# A minibinder interface on a DUF5655 domain-containing protein

The binder covers a surface of a DUF5655 domain-containing protein where a helical face, mixing arginines with threonines and nonpolar side chains, adjoins strands and loops that carry an aromatic patch.

Target sequence: MNLQASGAADCVEARWQRLPTTWRLMHERGGSPVLSRGVLALIEAASAEPSLRRLYPFTTRFTLWFSARTSHPFEVVAPAVEPLPGGRFQVLSPTRKRVIGEADTARAAVALVVAGLAQAPYSDPDSDPDADSDPDA

Starting minibinder, 90 residues: MKTLLEILKENLDELFEYAKKLGLDGPLIILRDKKTGYPIPAWVELEDGKIYIEVEDSYYPSDYKVDLENNKIYYSDGEVREVEVYNRNL

This is the structural model for those sequences.
Amino acid sequence: MNLQASGAADCVEARWQRLPTTWRLMHERGGSPVLSRGVLALIEAASAEPSLRRLYPFTTRFTLWFSARTSHPFEVVAPAVEPLPGGRFQVLSPTRKRVIGEADTARAAVALVVAGLAQAPYSDPDSDPDADSDPDA
Amino acid sequence: MKTLLEILKENLDELFEYAKKLGLDGPLIILRDKKTGYPIPAWVELEDGKIYIEVEDSYYPSDYKVDLENNKIYYSDGEVREVEVYNRNL
């Protein structure tokens, strides 16, 4: 007997259905078509990965994030990923303070995200409390 | 000069008819941060005759509240963004 844990699975599925629609329309009408197309490509590639499909995807600006929780406070558990203006993709630590890698395609970038997720609970050296704020000179 | 609320009310039927044509649960509009020009995708919802907006920019350190009458988004960290409709006719 498979019992659903609350409504969390329904919220995650609804999110994966809505987010590509949002970014398709952003690409068509949002005024930043290259970046928006990149976000859409990332969402589509990520939706095909079972380990990411279980997580709650959300975006801020042009960055795609993955949360273990479906409501506030979100719990970011995977590297973040975003398109670059030149058509490449950048993969960032969950805190965005460190570049983990770059890739030529959304699929390759998402593969880096999956690899970073598989190493959770990876203790990111940059996650020391307040030890490494934004660099200054 | 027009508030977000006035714009949405004036165009509500057209927005929902277009959303329905696209197979969406409700209208998607694009707001613009007036200071930076940054576009903000937002979903329009109607509940008990009242209009609400859900913005996509909901990263977990900052929750938000949309003031449709003053064209502002207030964030829980104290930031305030002044916004306008960028592309309301989808």
């Amino acid at each position: 007997m498979n019992l659903q844990a609350s409504g969390a699975a329904d919220c995650v599925e609804a999110r994966w259905q809505r987010l590509p629609t949002t970014w398709r329309l952003m690409h068509e009408r949002g005024g930043s078509p290259v970046l928006s197309r990149g976000v859409l490509a990332l969402i589509e590639a990520a939706s095909a990965e079972p380990s990411l499909r279980r997580l709650y995807p959300f975006t801020t600006r042009f960055t795609l994030w993955f949360s273990a929780r479906t409501s506030h406070p979100f719990e970011v558990v995977a590297p973040a990923v975003e398109p670059l203006p030149g058509g490449r993709f950048q993969v960032l630590s969950p805190t965005r303070k460190r570049v983990i890698g770059e890739a030529d395609t959304a699929r390759a970038a998402v593969a880096l995200v999956v690899a970073g997720l598989a190493q959770a609970p990876y203790s990111d050296p940059d996650s020391d409390p307040d030890a490494d704020s934004d660099p200054d000179a | 000069m027009k508030t977000l609320l006035e714009i949405l009310k004036e165009n509500l039927d057209e927005l929902f008819e277009y959303a329905k044509k696209l197979g969406l649960d409700g209208p998607l509009i694009i707001l613009r941060d007036k200071k930076t020009g940054y576009p903000i995708p937002a979903w329009v919802e109607l509940e008990d005759g009242k209009i609400y907006i859900e913005v996509e920019d909901s990263y977990y350190p900052s929750d938000y509240k949309v003031d449709l009458e003053n064209n502002k988004i207030y964030y829980s960290d104290g930031e305030v963004r002044e916004v306008e409709v960028y592309n309301r006719n989808l």

All structures and outcomes here are computed predictions, not measurements, and real binding may differ. Each variant is made from and compared with the baseline, meaning the best design so far. Mutations always refer to the binder.

## The helical face and adjoining strand

I30A with E54T leaves predicted binding about the same. Binder Ile30, in the first strand, rests against target Met26 and Arg29, while Glu54, in the third, forms a salt bridge with target Arg18. Neither shorter replacement keeps a steady contact, so these interactions appear dispensable in the starting design, which remains the baseline.

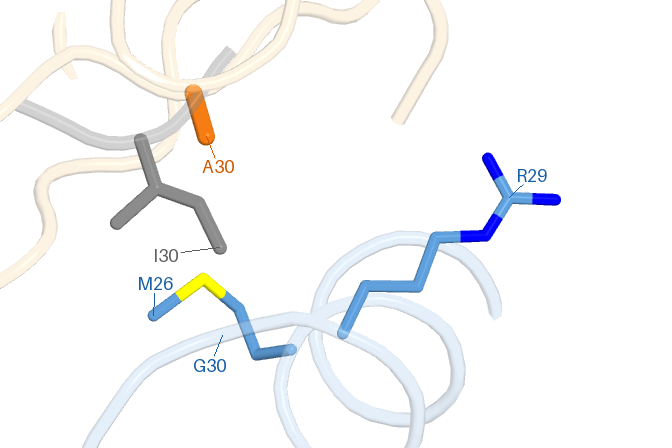
I30A beside target Met26, Arg29 and Gly30, with the old side chain gray, the new one orange and target residues blue. Throughout, dashed lines are the polar contacts of just the one model drawn; the discussion ignores those that don't recur across predictions.

L24E with E56L is expected to hurt greatly. Binder Leu24 lies against target Thr21. Binder Glu56, in another loop, pairs with target Arg15, touches Leu19 and hydrogen-bonds to the backbone and side chain of Thr59. The variant cannot be placed reliably on the target, perhaps because it puts charge at a nonpolar contact while removing it from a polar one.

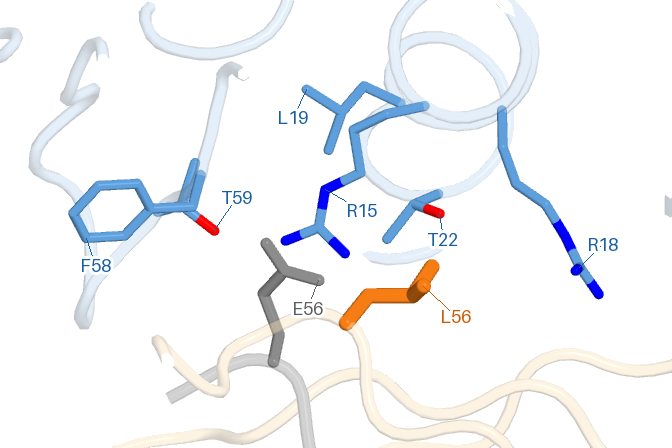
E56L among target Arg15, Arg18, Leu19 and Thr59.

S58L makes little difference to predicted binding. This binder loop serine only grazes target Thr59, Thr60 and Phe74, and leucine only grazes Thr60. The added hydrophobic surface seems to find no partner in this setting, and the mutation is not kept.

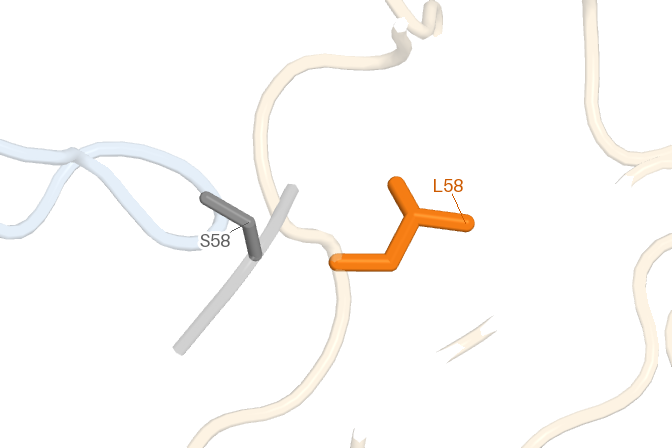
S58L, with the earlier binder laid onto the new pose.

## The rim of the interface

With L24K and Y38D, predicted binding is much weaker. The mutations replace the leucine touching target Thr21 and a second-strand tyrosine lying against target Arg61 and Phe62, and no dependable bound arrangement emerges. Aspartate could in principle pair with arginine, but exchanging both packing groups for charges may cost more than such a pair offers.

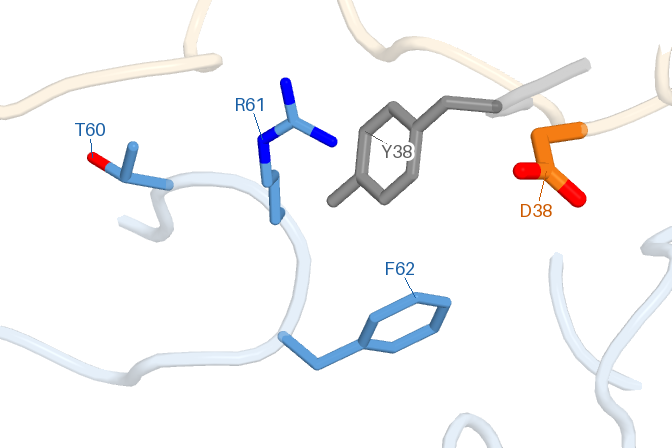
Y38D near target Thr60, Arg61 and Phe62.

N87I is expected neither to help nor to hurt. Binder Asn87, in the sixth strand, hydrogen-bonds to the backbone and side chain of target Arg29. Isoleucine lacks the amide and merely brushes target Arg29 and Gly30, suggesting that those bonds contribute little.

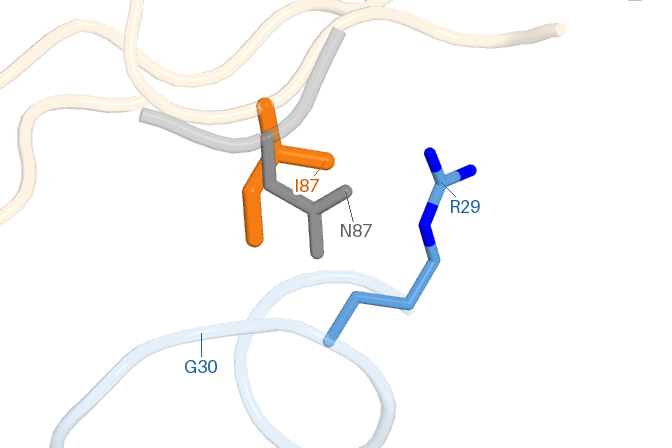
N87I beside target Arg29 and Gly30.

Y60N with L90I leaves predicted binding essentially unchanged. Binder Tyr60, in a loop, covers target Phe74 and Val76, whereas asparagine touches and hydrogen-bonds to target His72. The terminal isoleucine loses leucine's contact with target Arg29, and binder Trp43 loses its hydrogen bond to target Thr22. The gains may offset the losses.

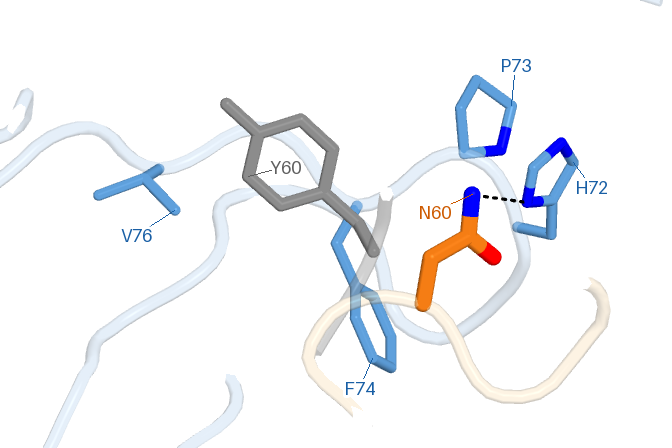
Y60N with target His72, Pro73, Phe74 and Val76.

Predicted binding also holds level with E54Q and N87R. Neutral glutamine gives up the salt bridge to target Arg18, while the new arginine lies along target Arg29 and still bonds to its backbone. Binder Pro61 and Tyr64 gain contacts with target Phe74 and His72, respectively. Again, the charge at binder position 54 looks optional.

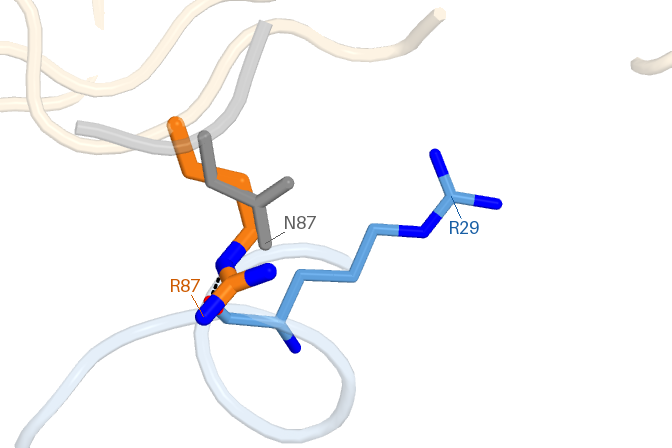
N87R next to target Arg29.

Y38V has no appreciable effect on predicted binding. Valine only skims target Arg61, where tyrosine lies against both Arg61 and Phe62. The aromatic ring therefore seems unnecessary, at least when a nonpolar group replaces it. The starting design is still the baseline.

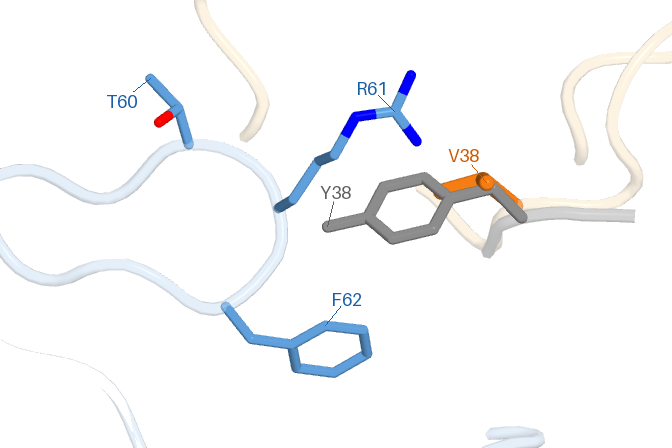
Y38V near target Thr60, Arg61 and Phe62.

## The binder's loop glutamate and second strand

E56R is expected to hurt. It replaces the glutamate linking target Arg15 and Thr59, and the variant has no reliable placement. Arginine probably repels target Arg15, and its side chain cannot accept hydrogen bonds as a carboxylate does.

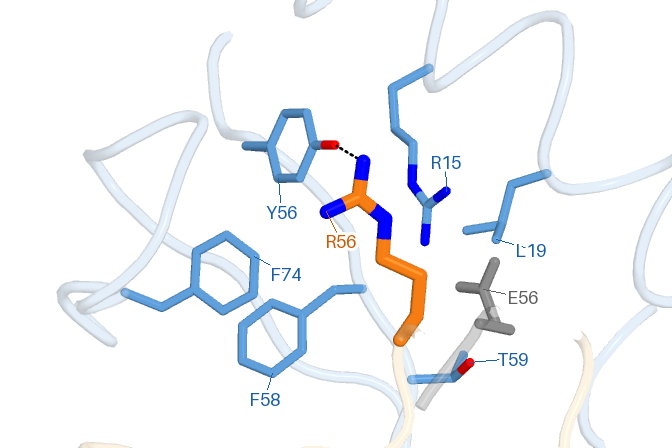
E56R among target Arg15, Leu19, Phe58 and Thr59.

E56L alone also weakens predicted binding. Leucine might suit target Leu19, but it cannot reproduce the polar bonds to target Arg15 and Thr59, and the binder's position is again uncertain. Since a neutral replacement hurts as well as a positive one, losing the carboxylate is the likely common cause.

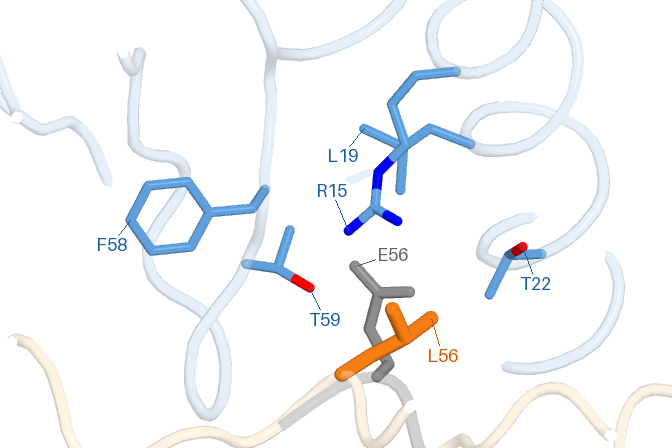
E56L with target Arg15, Leu19, Thr22 and Thr59.

P41V with N87Q makes predicted binding much weaker. Binder Pro41, in the second strand, sits against target Thr22 and Met26, and binder Asn87 bonds to target Arg29; the variant's contacts cannot be assigned with confidence. The earlier tolerance at position 87 hints that proline's compact ring or backbone constraint matters, but neither mutation is tested alone.

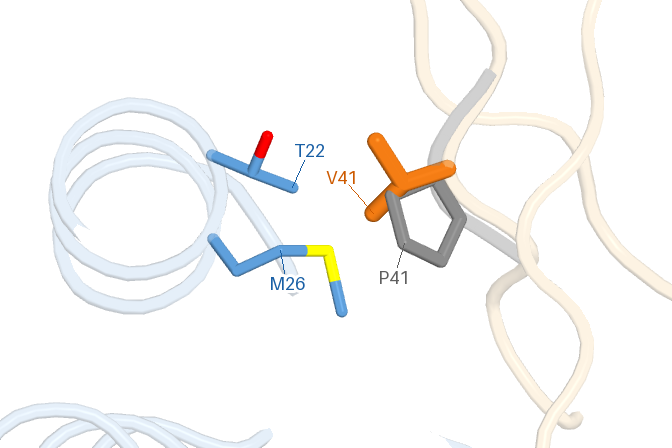
P41V beside target Thr22 and Met26, with the variant laid onto the earlier design's pose.

Combining E56L with Y60L is expected to hurt. The binder loses the glutamate facing target Arg15 and Thr59 and the ring covering target Phe74 and Val76, and no trustworthy complex results. E56L alone has a similar outcome, so this says little about Y60L. None of these mutations is retained.

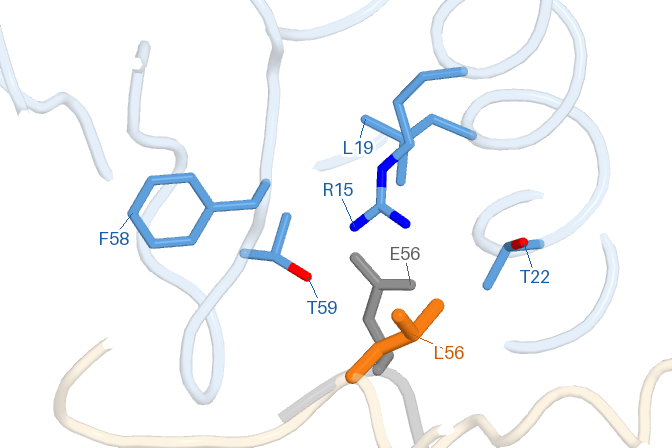
E56L near target Arg15, Leu19, Phe58 and Thr59.

## The target's aromatic patch

With P61Y, predicted binding is stronger. Binder Pro61, in a loop, scarcely reaches target His72, whereas tyrosine settles against target Phe74 and Val76. The larger ring plausibly buries more of this hydrophobic patch, and removing proline may also let the loop adjust. This variant becomes the baseline.

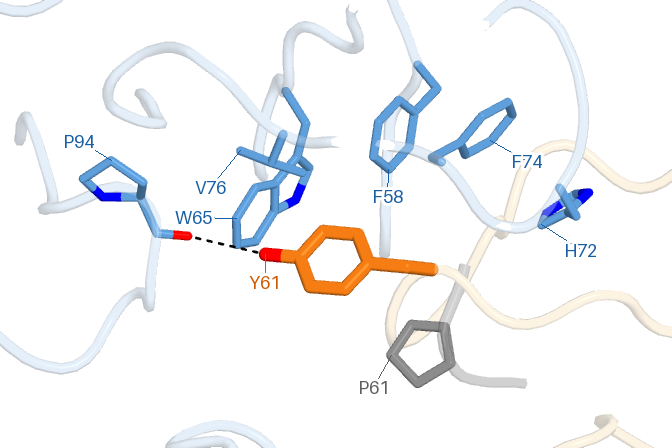
P61Y among target Phe58, Trp65, His72, Phe74 and Val76.

S58P is expected to hurt. In the new baseline, binder Ser58 rests against target Phe58 and Phe74, but proline makes only glancing contact with target Phe58, Thr59 and Thr60. Packing is also lost between binder Trp43 and target Thr22, and between binder Glu56 and target Leu19. Proline may restrict the loop to a less suitable shape, and it is not kept.

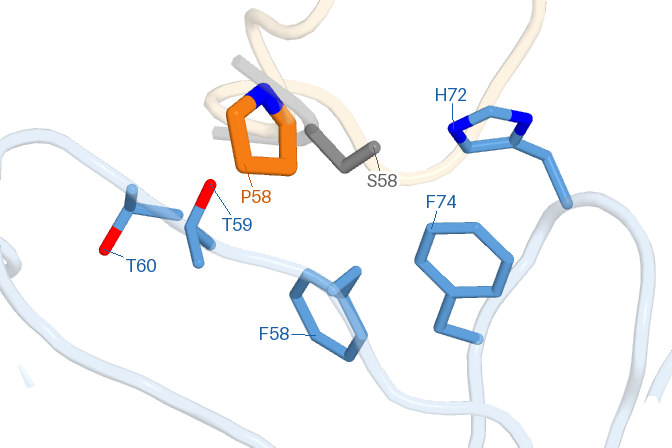
S58P with target Phe58, Thr59, Thr60 and Phe74.

I30L with S58L makes predicted binding much stronger. Binder Leu58 keeps serine's contacts with target Phe58 and Phe74, and its backbone now hydrogen-bonds to target Thr60 and to the backbone of Thr59. Binder Leu30 only brushes target Met26 and Gly30, giving up isoleucine's closer fit against Met26 and Arg29. Elsewhere, binder Glu45 gains a salt bridge to target Arg18 and the backbone of binder Tyr59 bonds to target His72, while some packing on target Thr22, Gly31 and Phe62 disappears.

Leucine may help seat the loop along the target strand. However, S58L alone is neutral in the starting design, so the gain could depend on Tyr61, on I30L or on the combination. Both mutations join the baseline.

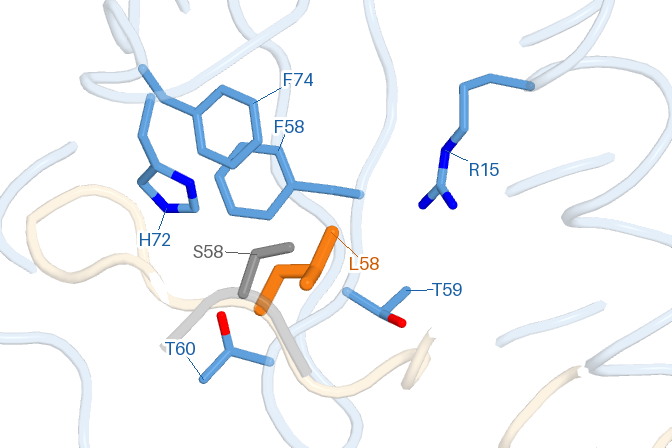
S58L among target Phe58, Thr59, Thr60, His72 and Phe74.

## The flanks near target Arg61 and Arg29

T36W with Y38Q is expected to hurt greatly. Binder loop position 36 has no lasting target contact before or after, and glutamine loses tyrosine's contact with target Arg61. Although binder Leu24 gains contact with target Thr21, binder Asp57 loses its bond to the backbone of target Arg61. Binder Leu58 also loses its packing against target Phe58 and its backbone bond to Thr59. Either mutation may be unseating this loop indirectly, and both are discarded.

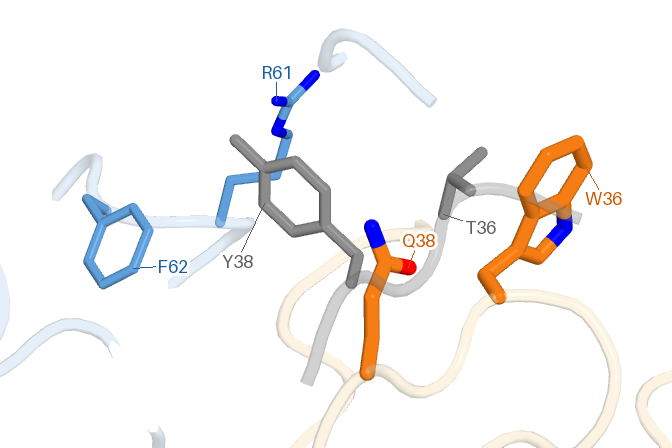
Y38Q and T36W with target Arg61 and Phe62.

With L22K and N89P, predicted binding is much weaker. Binder position 22, in the first helix, has no steady target contact in either form, and proline removes only a faint touch between binder loop residue Asn89 and target Arg29. These local contacts do not explain the outcome. Farther away, binder Asp57 and Leu58 lose hydrogen bonds to target Thr59, Thr60 and Arg61, despite new packing by binder Leu24, Tyr59 and Tyr61. A change in the binder's own shape is one possible cause, and the baseline stands.

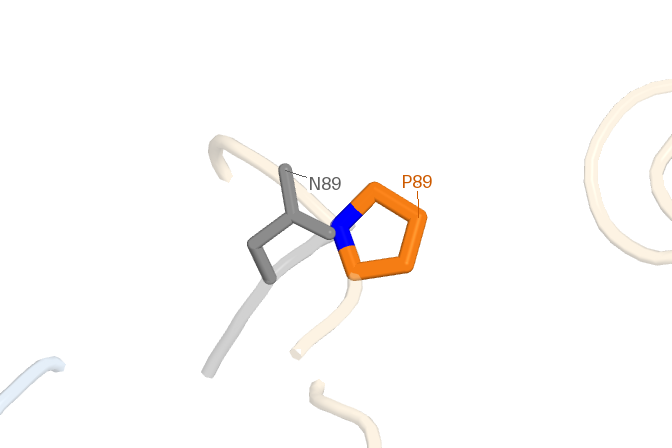
N89P, with no target residue close enough to be drawn.

## The whole interface

The best design carries I30L, S58L and P61Y, and its predicted binding is much stronger than that of the starting design.

Final sequence: MKTLLEILKENLDELFEYAKKLGLDGPLILLRDKKTGYPIPAWVELEDGKIYIEVEDLYYYSDYKVDLENNKIYYSDGEVREVEVYNRNL

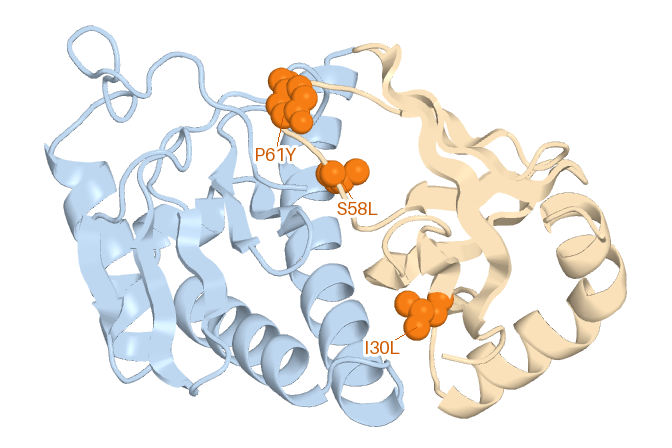
The final complex, with the target pale blue, the binder pale orange and side chains that differ from the start as orange spheres.

On the target's helical face, the predictions favor nonpolar packing bordered by acids. In the confidently modelled final complex, binder Leu28, Pro39 and Pro41 cover target Thr22, Leu25 and Met26, while binder Trp43 lies against target Arg18 and Thr21 and bonds to Thr22. Binder Glu56, paired with target Arg15, is the best-supported requirement. Binder Asp25, Glu45 and Glu54 surround target Arg18, although Glu54 is replaceable in the starting design.

At the aromatic patch, they favor a loop with large hydrophobic side chains and a backbone able to form hydrogen bonds. Binder Leu58 meets target Phe58 and Phe74, binder Tyr60 meets target Phe58, Trp65 and Val76, and binder Asp57 pairs with target Arg61. Tyrosine at binder position 61 is expected to help when introduced, though it is not among the final design's steady contacts.

Binder positions 30 and 87 appear permissive. The predictions disfavor leucine or arginine at 56, proline at 58, and changes that cost this loop its hydrogen bonds, even from a distance. Charge at 24, aspartate or glutamine at 38, and replacement of Pro41 also warrant caution, as do T36W, L22K and N89P, although that evidence comes only from paired mutations.